Interviewer: How does a binder grip a site that mixes aromatic rings, exposed strand backbone and acidic side chains? The target is a lasso peptide biosynthesis PqqD family chaperone from Actinomycetes, and the binder is a nanobody.

Target: MFNFLRRSKRPVLTSASTEYGHVVLDESRGQYWHLNDSALQILQSLRDGGDRKTTADLLVSHYGISPESARHDVDVACKELEEVGLL

Starting nanobody: QVQLVESGGGLVQAGGSLRLSCAASGSTDRLLAMGWYRQAPGKQRELVAVILSTGGTYYADSVEGRSTISSDNAKNTVYLQLSSLKPEDTAVYYCNALVLTGGSVLGDEQYWGQGTQVTVSS

Folding the sequences together gives this model.
């Protein structure tokens, strides 16, 4: 079962859980990818209007990692997600 | 490495039905999803349907209500049943698979079959 990631004017992304994370589908381009849990959280936060700092704070809170590690993870995820057109 | 082999394509009259098959072999223990794309002459390749290893399905609007994707895990095979076929369904149909690699943020690799031709005559 695919679920809407959010209601917005942007193209709709949908996601569905897998044993290892989530499949994310871009219906407008007919492409899909697999993201782990943290990558999906980063994607959702940034698409919901969050900035990188707020997104990193969510990772620190949720996963208990250092702020420096969270910032690095967000920066890496942003780059990869932008390259495939999800951001 | 995963290998995908499509079968079941052919020539069919409008209003008819076909069942496409895609057999996966190789390193399939981390298979996340399988899907079908199609490409008609002079058009971009488009997604038709996806089935996840967990059983979830997706259908493009152009085939919703006229297609069913299903799997037979014992045979590592995915099927696409097409019905009420129209000349605009004429295309090469490609099977694809998404396999977990455990790498970067996008943690997956895609494999493609060589395609099977579906031709719908009026």
């Amino acid at each position: 079962m695919f679920n809407f990631l959010r209601r917005s004017k942007r193209p709709v992304l949908t996601s569905a859980s897998t044993e290892y994370g989530h499949v994310v589908l871009d219906e407008s381009r007919g492409q899909y990818w697999h993201l782990n849990d943290s990558a999906l959280q980063i994607l959702q936060s940034l698409r919901d209007g969050g900035d990188r700092k707020t997104t990193a704070d969510l990772l620190v809170s949720h996963y208990g990692i250092s702020p420096e590690s969270a910032r690095h993870d967000v920066d890496v995820a942003c780059k990869e997600l932008e390259e495939v057109g999800l951001l | 490495q995963v290998q995908l082999v499509e079968s079941g394509g052919g020539l069919v009259q409008a209003g008819g039905s076909l069942r496409l098959s895609c057999a996966a072999s190789g390193s399939t223990d981390r298979l996340l999803a399988m899907g079908w794309y199609r490409q008609a002459p002079g058009k971009q390749r488009e997604l038709v349907a996806v089935i996840l290893s967990t059983g979830g399905t997706y259908y493009a609007d152009s085939v919703e209500g006229r297609s069913t994707i299903s799997s037979d895990n014992a045979k590592n095979t995915v099927y696409l049943q097409l019905s009420s076929l129209k000349p605009e369904d004429t295309a090469v149909y490609y099977c694809n698979a998404l396999v977990l690699t455990g790498g970067s943020v996008l943690g997956d690799e895609q494999y493609w079959g060589q395609g099977t031709q579906v031709t719908v005559s009026s």

Designer: It needs both nonpolar cover and well-placed hydrogen bonds. At the start, the nanobody's Y37, V50, N96 and L98 surround target Y32, while its L106 meets target W33, L35 and V84. Numbering runs sequentially along each chain, without an antibody scheme. All structures and binding effects here are computed, and none has been tested experimentally.

Interviewer: How does the L100V candidate fare against the starting nanobody?

Designer: It is predicted to fare worse. L100, in CDR3, rests against target Y20, and with valine no reliable binding pose emerges. The shorter side chain may fail to reach the ring.

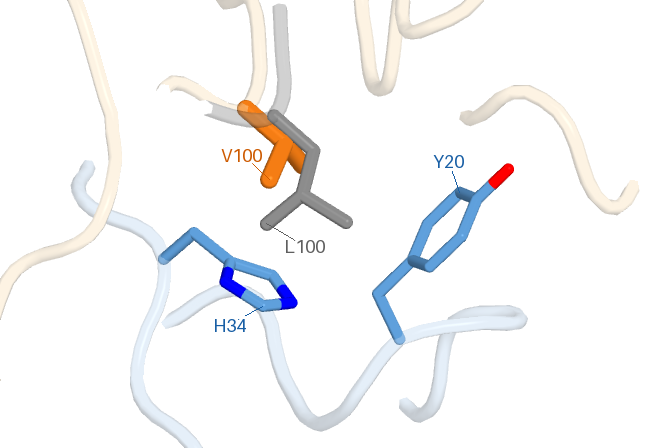
L100V near target Y20 and H34, with the old side chain gray, the new one orange and target residues blue. These views use one predicted model apiece and draw its polar contacts as dashes; a bond that most other predictions lack is treated as absent in the text.

Interviewer: Does L98I+D108F compromise binding relative to the running best?

Designer: Yes, severely, in the prediction. Binder L98 lies against target Y32, and D108 touches target H34 and hydrogen-bonds to its backbone. The candidate has no dependable pose, and neither substitution can be blamed alone.

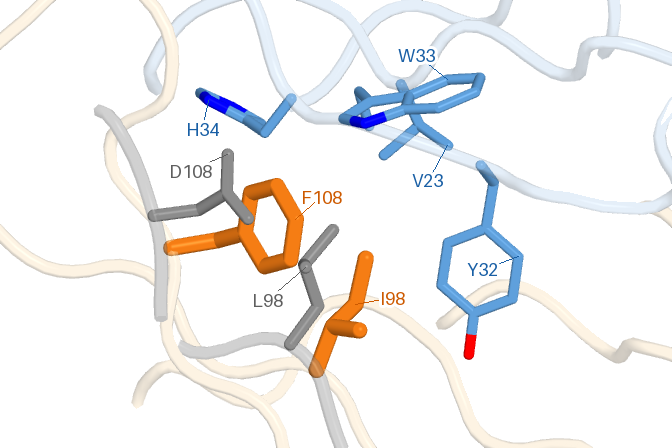
L98I+D108F with target V23, Y32, W33 and H34.

Interviewer: Would the nanobody bind better or worse after Y58P?

Designer: Worse, the model suggests. Y58, in CDR2, covers target L25 and E27. Proline removes the aromatic ring and constrains the backbone, either of which might explain why the pose becomes uncertain.

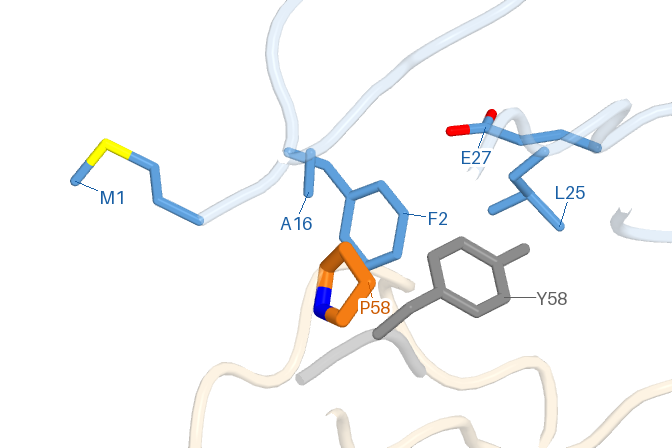
Y58P laid onto the earlier pose, with target A16, L25 and E27.

Interviewer: So if I introduce N96G, does binding go down?

Designer: Yes, predicted binding drops sharply. N96, in CDR3, hydrogen-bonds to target Y32. Glycine has no side chain to do that, and no clear pose remains. Added flexibility may also hurt.

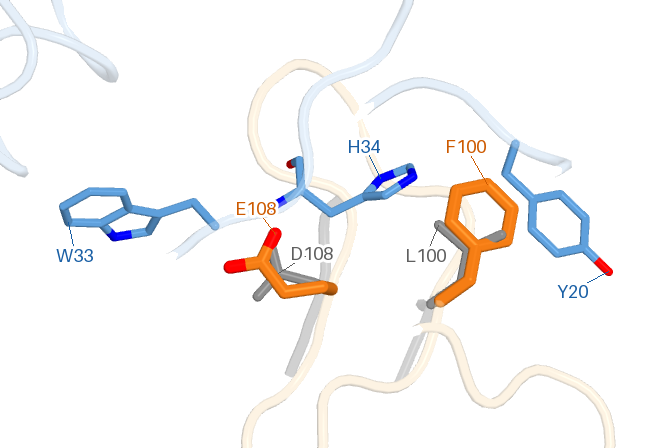
N96G is preceded by nothing.

Interviewer: Let me restate that question for L100F+D108E: does binding go down?

Designer: No, it is expected to hold steady. Binder F100 keeps target Y20 and adds H34, while E108 preserves the H34 backbone bond and reaches W33. Elsewhere, binder T54 leaves target T18 and V105 loses its backbone bond to target E80, perhaps offsetting those gains. The pair is not kept.

Interviewer: And N96G, then, loses affinity against that same running best?

Designer: It does, by a large computed margin, so the starting design stays.

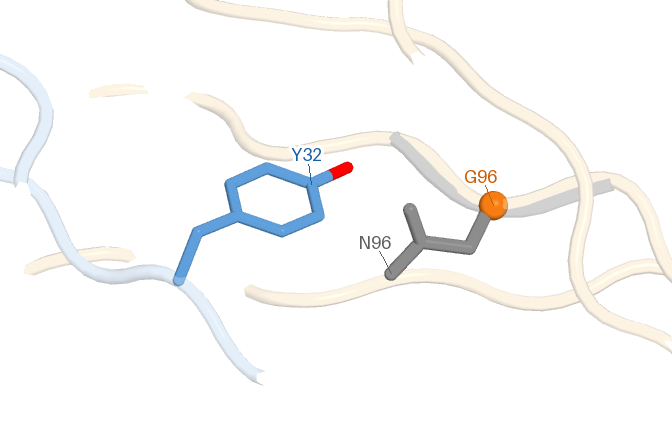
N96G laid onto the earlier pose, with target Y32.

Interviewer: Does L32V improve complementarity at the interface?

Designer: Yes, modelled binding improves, making this the running best. In CDR1, valine touches target Y20 and H34 just as leucine does. The gains lie elsewhere: binder L98 reaches target W33, L100 reaches H34, and the L106 backbone bonds to E80. The smaller residue may let CDR3 settle closer.

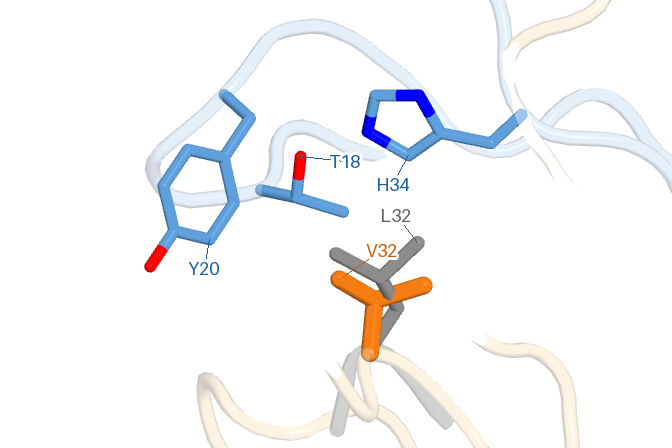
L32V with target T18, Y20 and H34.

Interviewer: How does D108Y fare against the running best?

Designer: It fares worse in the prediction. Tyrosine lies against target W33 and H34 but gives up aspartate's bond to the H34 backbone. Binder L106 also loses target W33, Q110 loses its bond to the Y32 backbone, and V105 trades V76 for A39. The bulky ring may displace the loop.

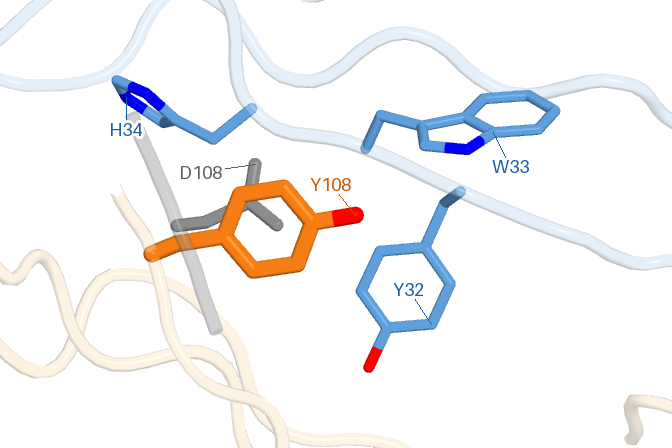
D108Y with target Y32, W33 and H34.

Interviewer: Does Q110V compromise binding?

Designer: No, it is predicted to match the running best, which stays. Q110, in CDR3, bonds to the backbone of target Y32, whereas valine makes no lasting contact. A new bond from the binder's G35 backbone to Y32 may compensate.

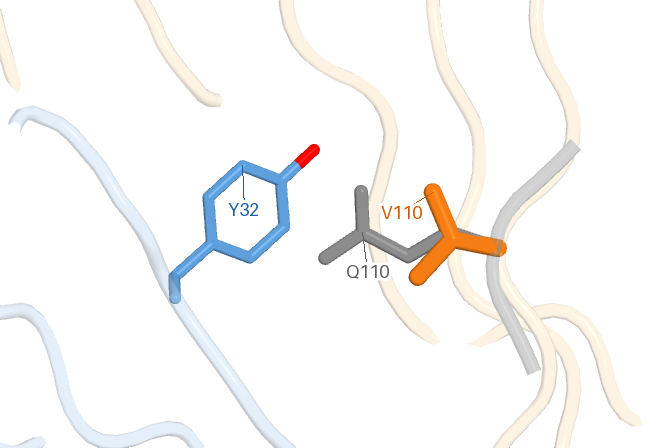
Q110V with target Y32.

Interviewer: Would binding be better or worse after V32R+T54H?

Designer: Far worse, by prediction, with no trustworthy pose. Binder V32 sits against target Y20 and H34, while T54 bonds to the target's S17 backbone and touches T18 and E19. A long, charged arginine may crowd the aromatic patch, but histidine could contribute too.

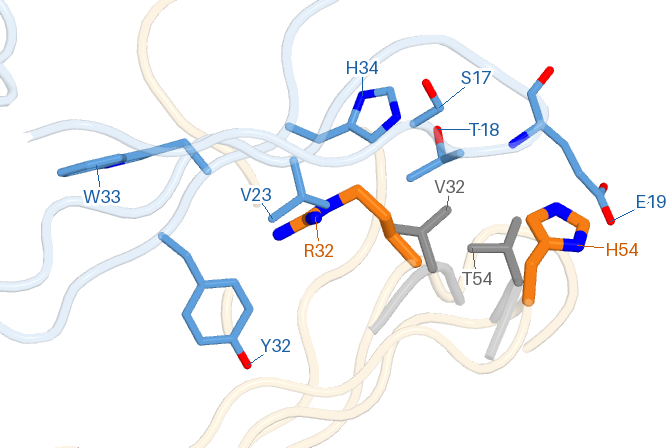
V32R+T54H laid onto the earlier pose, with target S17, T18, E19 and H34.

Interviewer: If I introduce T54L+L100F, does binding go down?

Designer: No, computed binding holds steady. Binder L54 keeps target T18 and E19 but lacks a hydroxyl for the S17 bond. F100 covers target Y20 and H34 as leucine does, and binder V32 gains T18. That bond seems dispensable here, though neither substitution is kept.

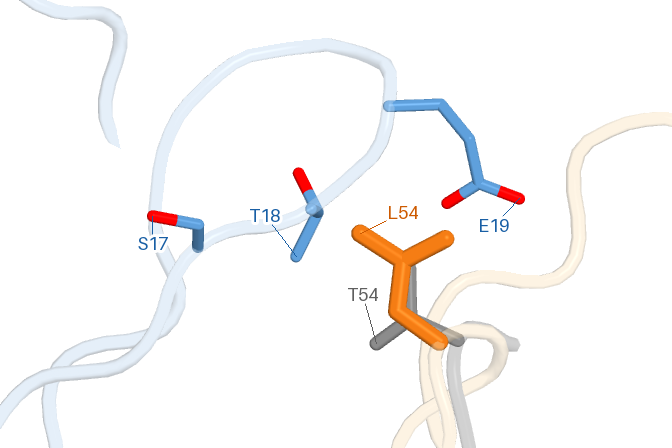
T54L with target S17, T18 and E19.

Interviewer: Does D108H gain or lose affinity?

Designer: Neither; predicted affinity is conserved, and D108 stays. Like tyrosine, histidine touches target W33 and H34 without the backbone bond, and binder V105 loses target V76. Losing that bond therefore seems insufficient to explain tyrosine's result; its larger ring may matter more.

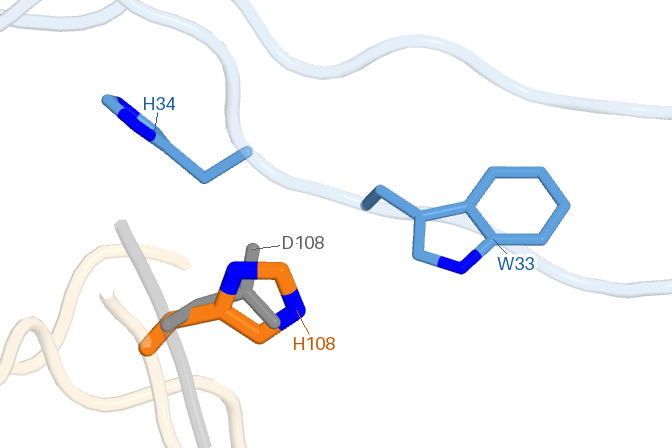
D108H with target W33 and H34.

Interviewer: Does S104L+G107E improve complementarity?

Designer: No, modelled binding is about unchanged. In the running best, S104 only grazes target N36 and E80, and G107 grazes H34. Leucine now meets target V76, while glutamate bonds to H34 and N36 and pairs backbones with H34. Binder D108 also gains target W33. These contacts don't explain the lack of benefit, and the pair is not kept.

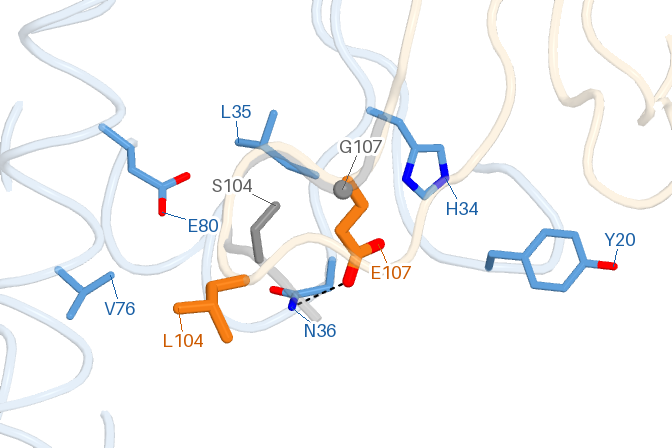
S104L+G107E with target H34, N36, V76 and E80.

Interviewer: How does S53D fare?

Designer: It is predicted to fare better and becomes the running best. Serine at this CDR2 position has no stable contact. Aspartate nestles against target T18 and E19 and bonds to the E19 backbone, while binder V32 gains T18. That fit apparently outweighs having E19's negative charge nearby.

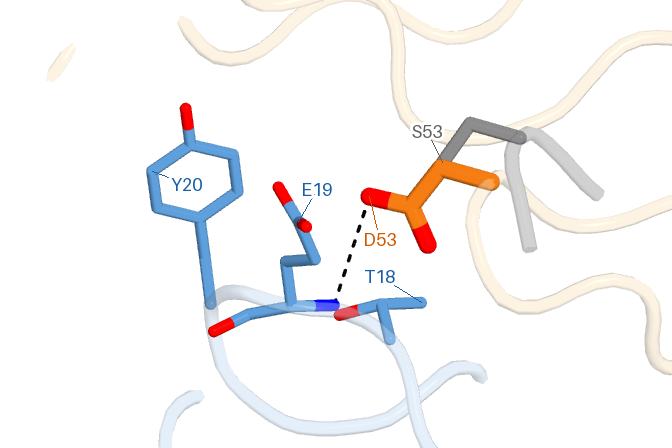
S53D with target T18, E19 and Y20.

Interviewer: Does V32L+G35P compromise binding?

Designer: Yes, the predicted loss is large, and the pose is unresolved. Binder V32 touches target T18, Y20 and H34, while G35 brushes Y32. Leucine supports a pose in the starting design, so proline's backbone restriction is the likelier culprit, although it is not isolated.

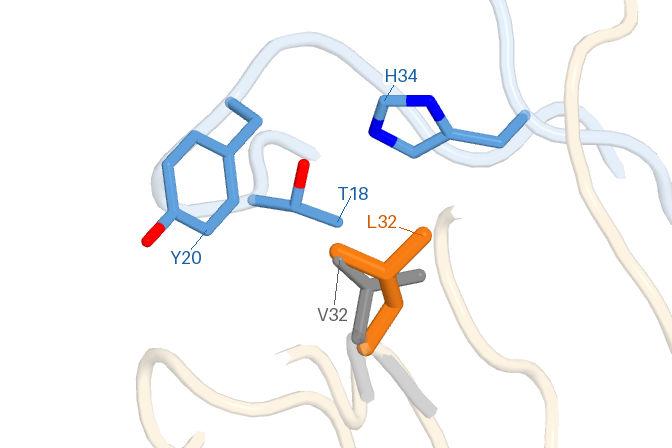
V32L with target T18, Y20 and H34.

Interviewer: Would the nanobody bind better or worse after D53N?

Designer: Much worse, according to the model. Asparagine keeps the bond to the target's E19 backbone but loses the close fit against T18 and E19. Removing the like charge brings no net benefit, and the contacts don't reveal why such a similar shape fits so differently.

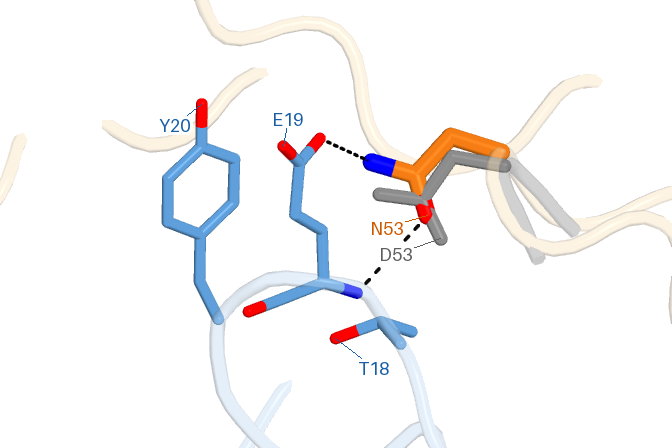
D53N with target T18, E19 and Y20.

Interviewer: So if I introduce Y58W+G107N, does binding go down?

Designer: No, predicted binding goes up, and both are carried forward. Tryptophan keeps tyrosine's contacts with target L25 and E27 and adds a hydrogen bond to E27. Where glycine only skims target H34, asparagine presses against it, bonds to it and pairs backbones with it. Binder G35 bonds to target Y32 and L47 gains L25 and Y32, though V105 loses its backbone bond to E80. Neither substitution can take sole credit.

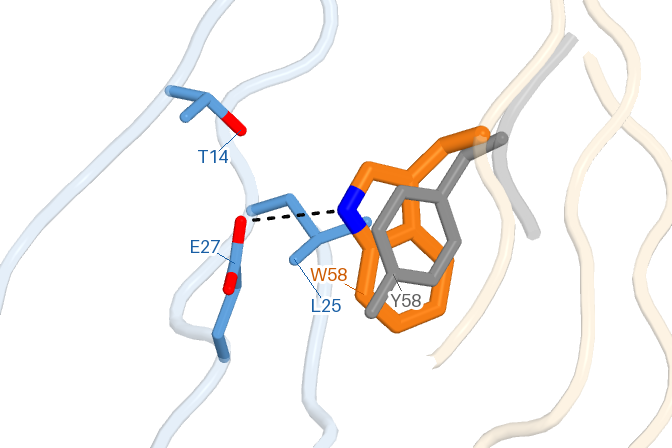
Y58W with target T14, L25 and E27.

Interviewer: Does L106F gain or lose affinity?

Designer: It is expected to lose affinity. Phenylalanine retains leucine's contacts with target W33, L35 and V84 and adds E80, L81 and L86, but the backbone bond to E80 disappears. The larger ring may push CDR3 out of position, so leucine stays.

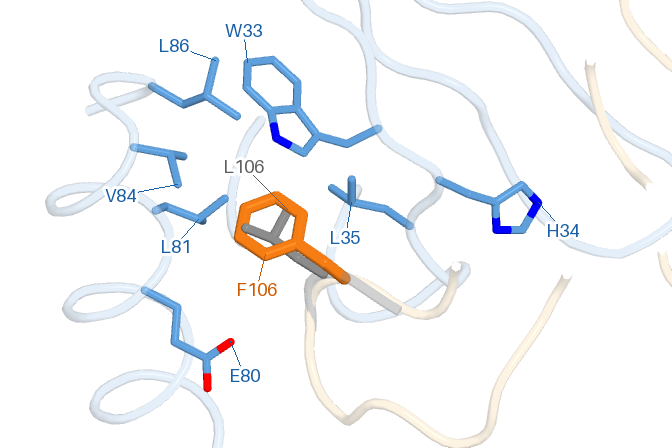
L106F with target W33, L35, E80, L81, V84 and L86.

Interviewer: Which design comes out best overall?

Designer: The one carrying L32V+S53D+Y58W+G107N, predicted to bind far better than the start, with a confidently modelled interface.

Its sequence: QVQLVESGGGLVQAGGSLRLSCAASGSTDRLVAMGWYRQAPGKQRELVAVILDTGGTWYADSVEGRSTISSDNAKNTVYLQLSSLKPEDTAVYYCNALVLTGGSVLNDEQYWGQGTQVTVSS

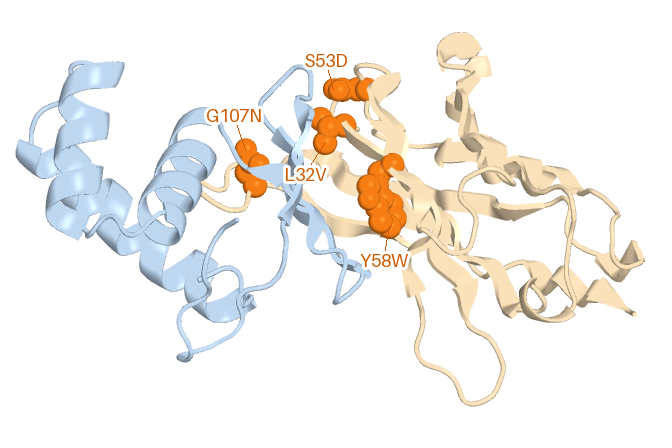
The final complex, with the target pale blue, the binder pale orange and side chains that differ from the start as orange spheres.

Interviewer: What does this target want from a binder?

Designer: The predictions favor enclosing target Y32 with the binder's Y37, L47, V50 and L98, plus a hydrogen bond from N96. Against target Y20 and H34, they favor compact valine at binder position 32 and leucine at 100, where phenylalanine is tolerated in paired substitutions. Aspartate at 53 suits the target's T18 and E19, and leucine at 106 suits the patch between strand and helix. Tryptophan at 58 and asparagine at 107 are favored together, while positions 54 and 110 appear more forgiving.

They disfavor proline at 58, glycine at 96, valine at 100, asparagine at 53, phenylalanine at 106 and tyrosine at 108, and, less certainly, arginine at 32 and proline at 35. Extra contacts alone do not ensure better predicted binding, especially when added bulk costs backbone hydrogen bonds.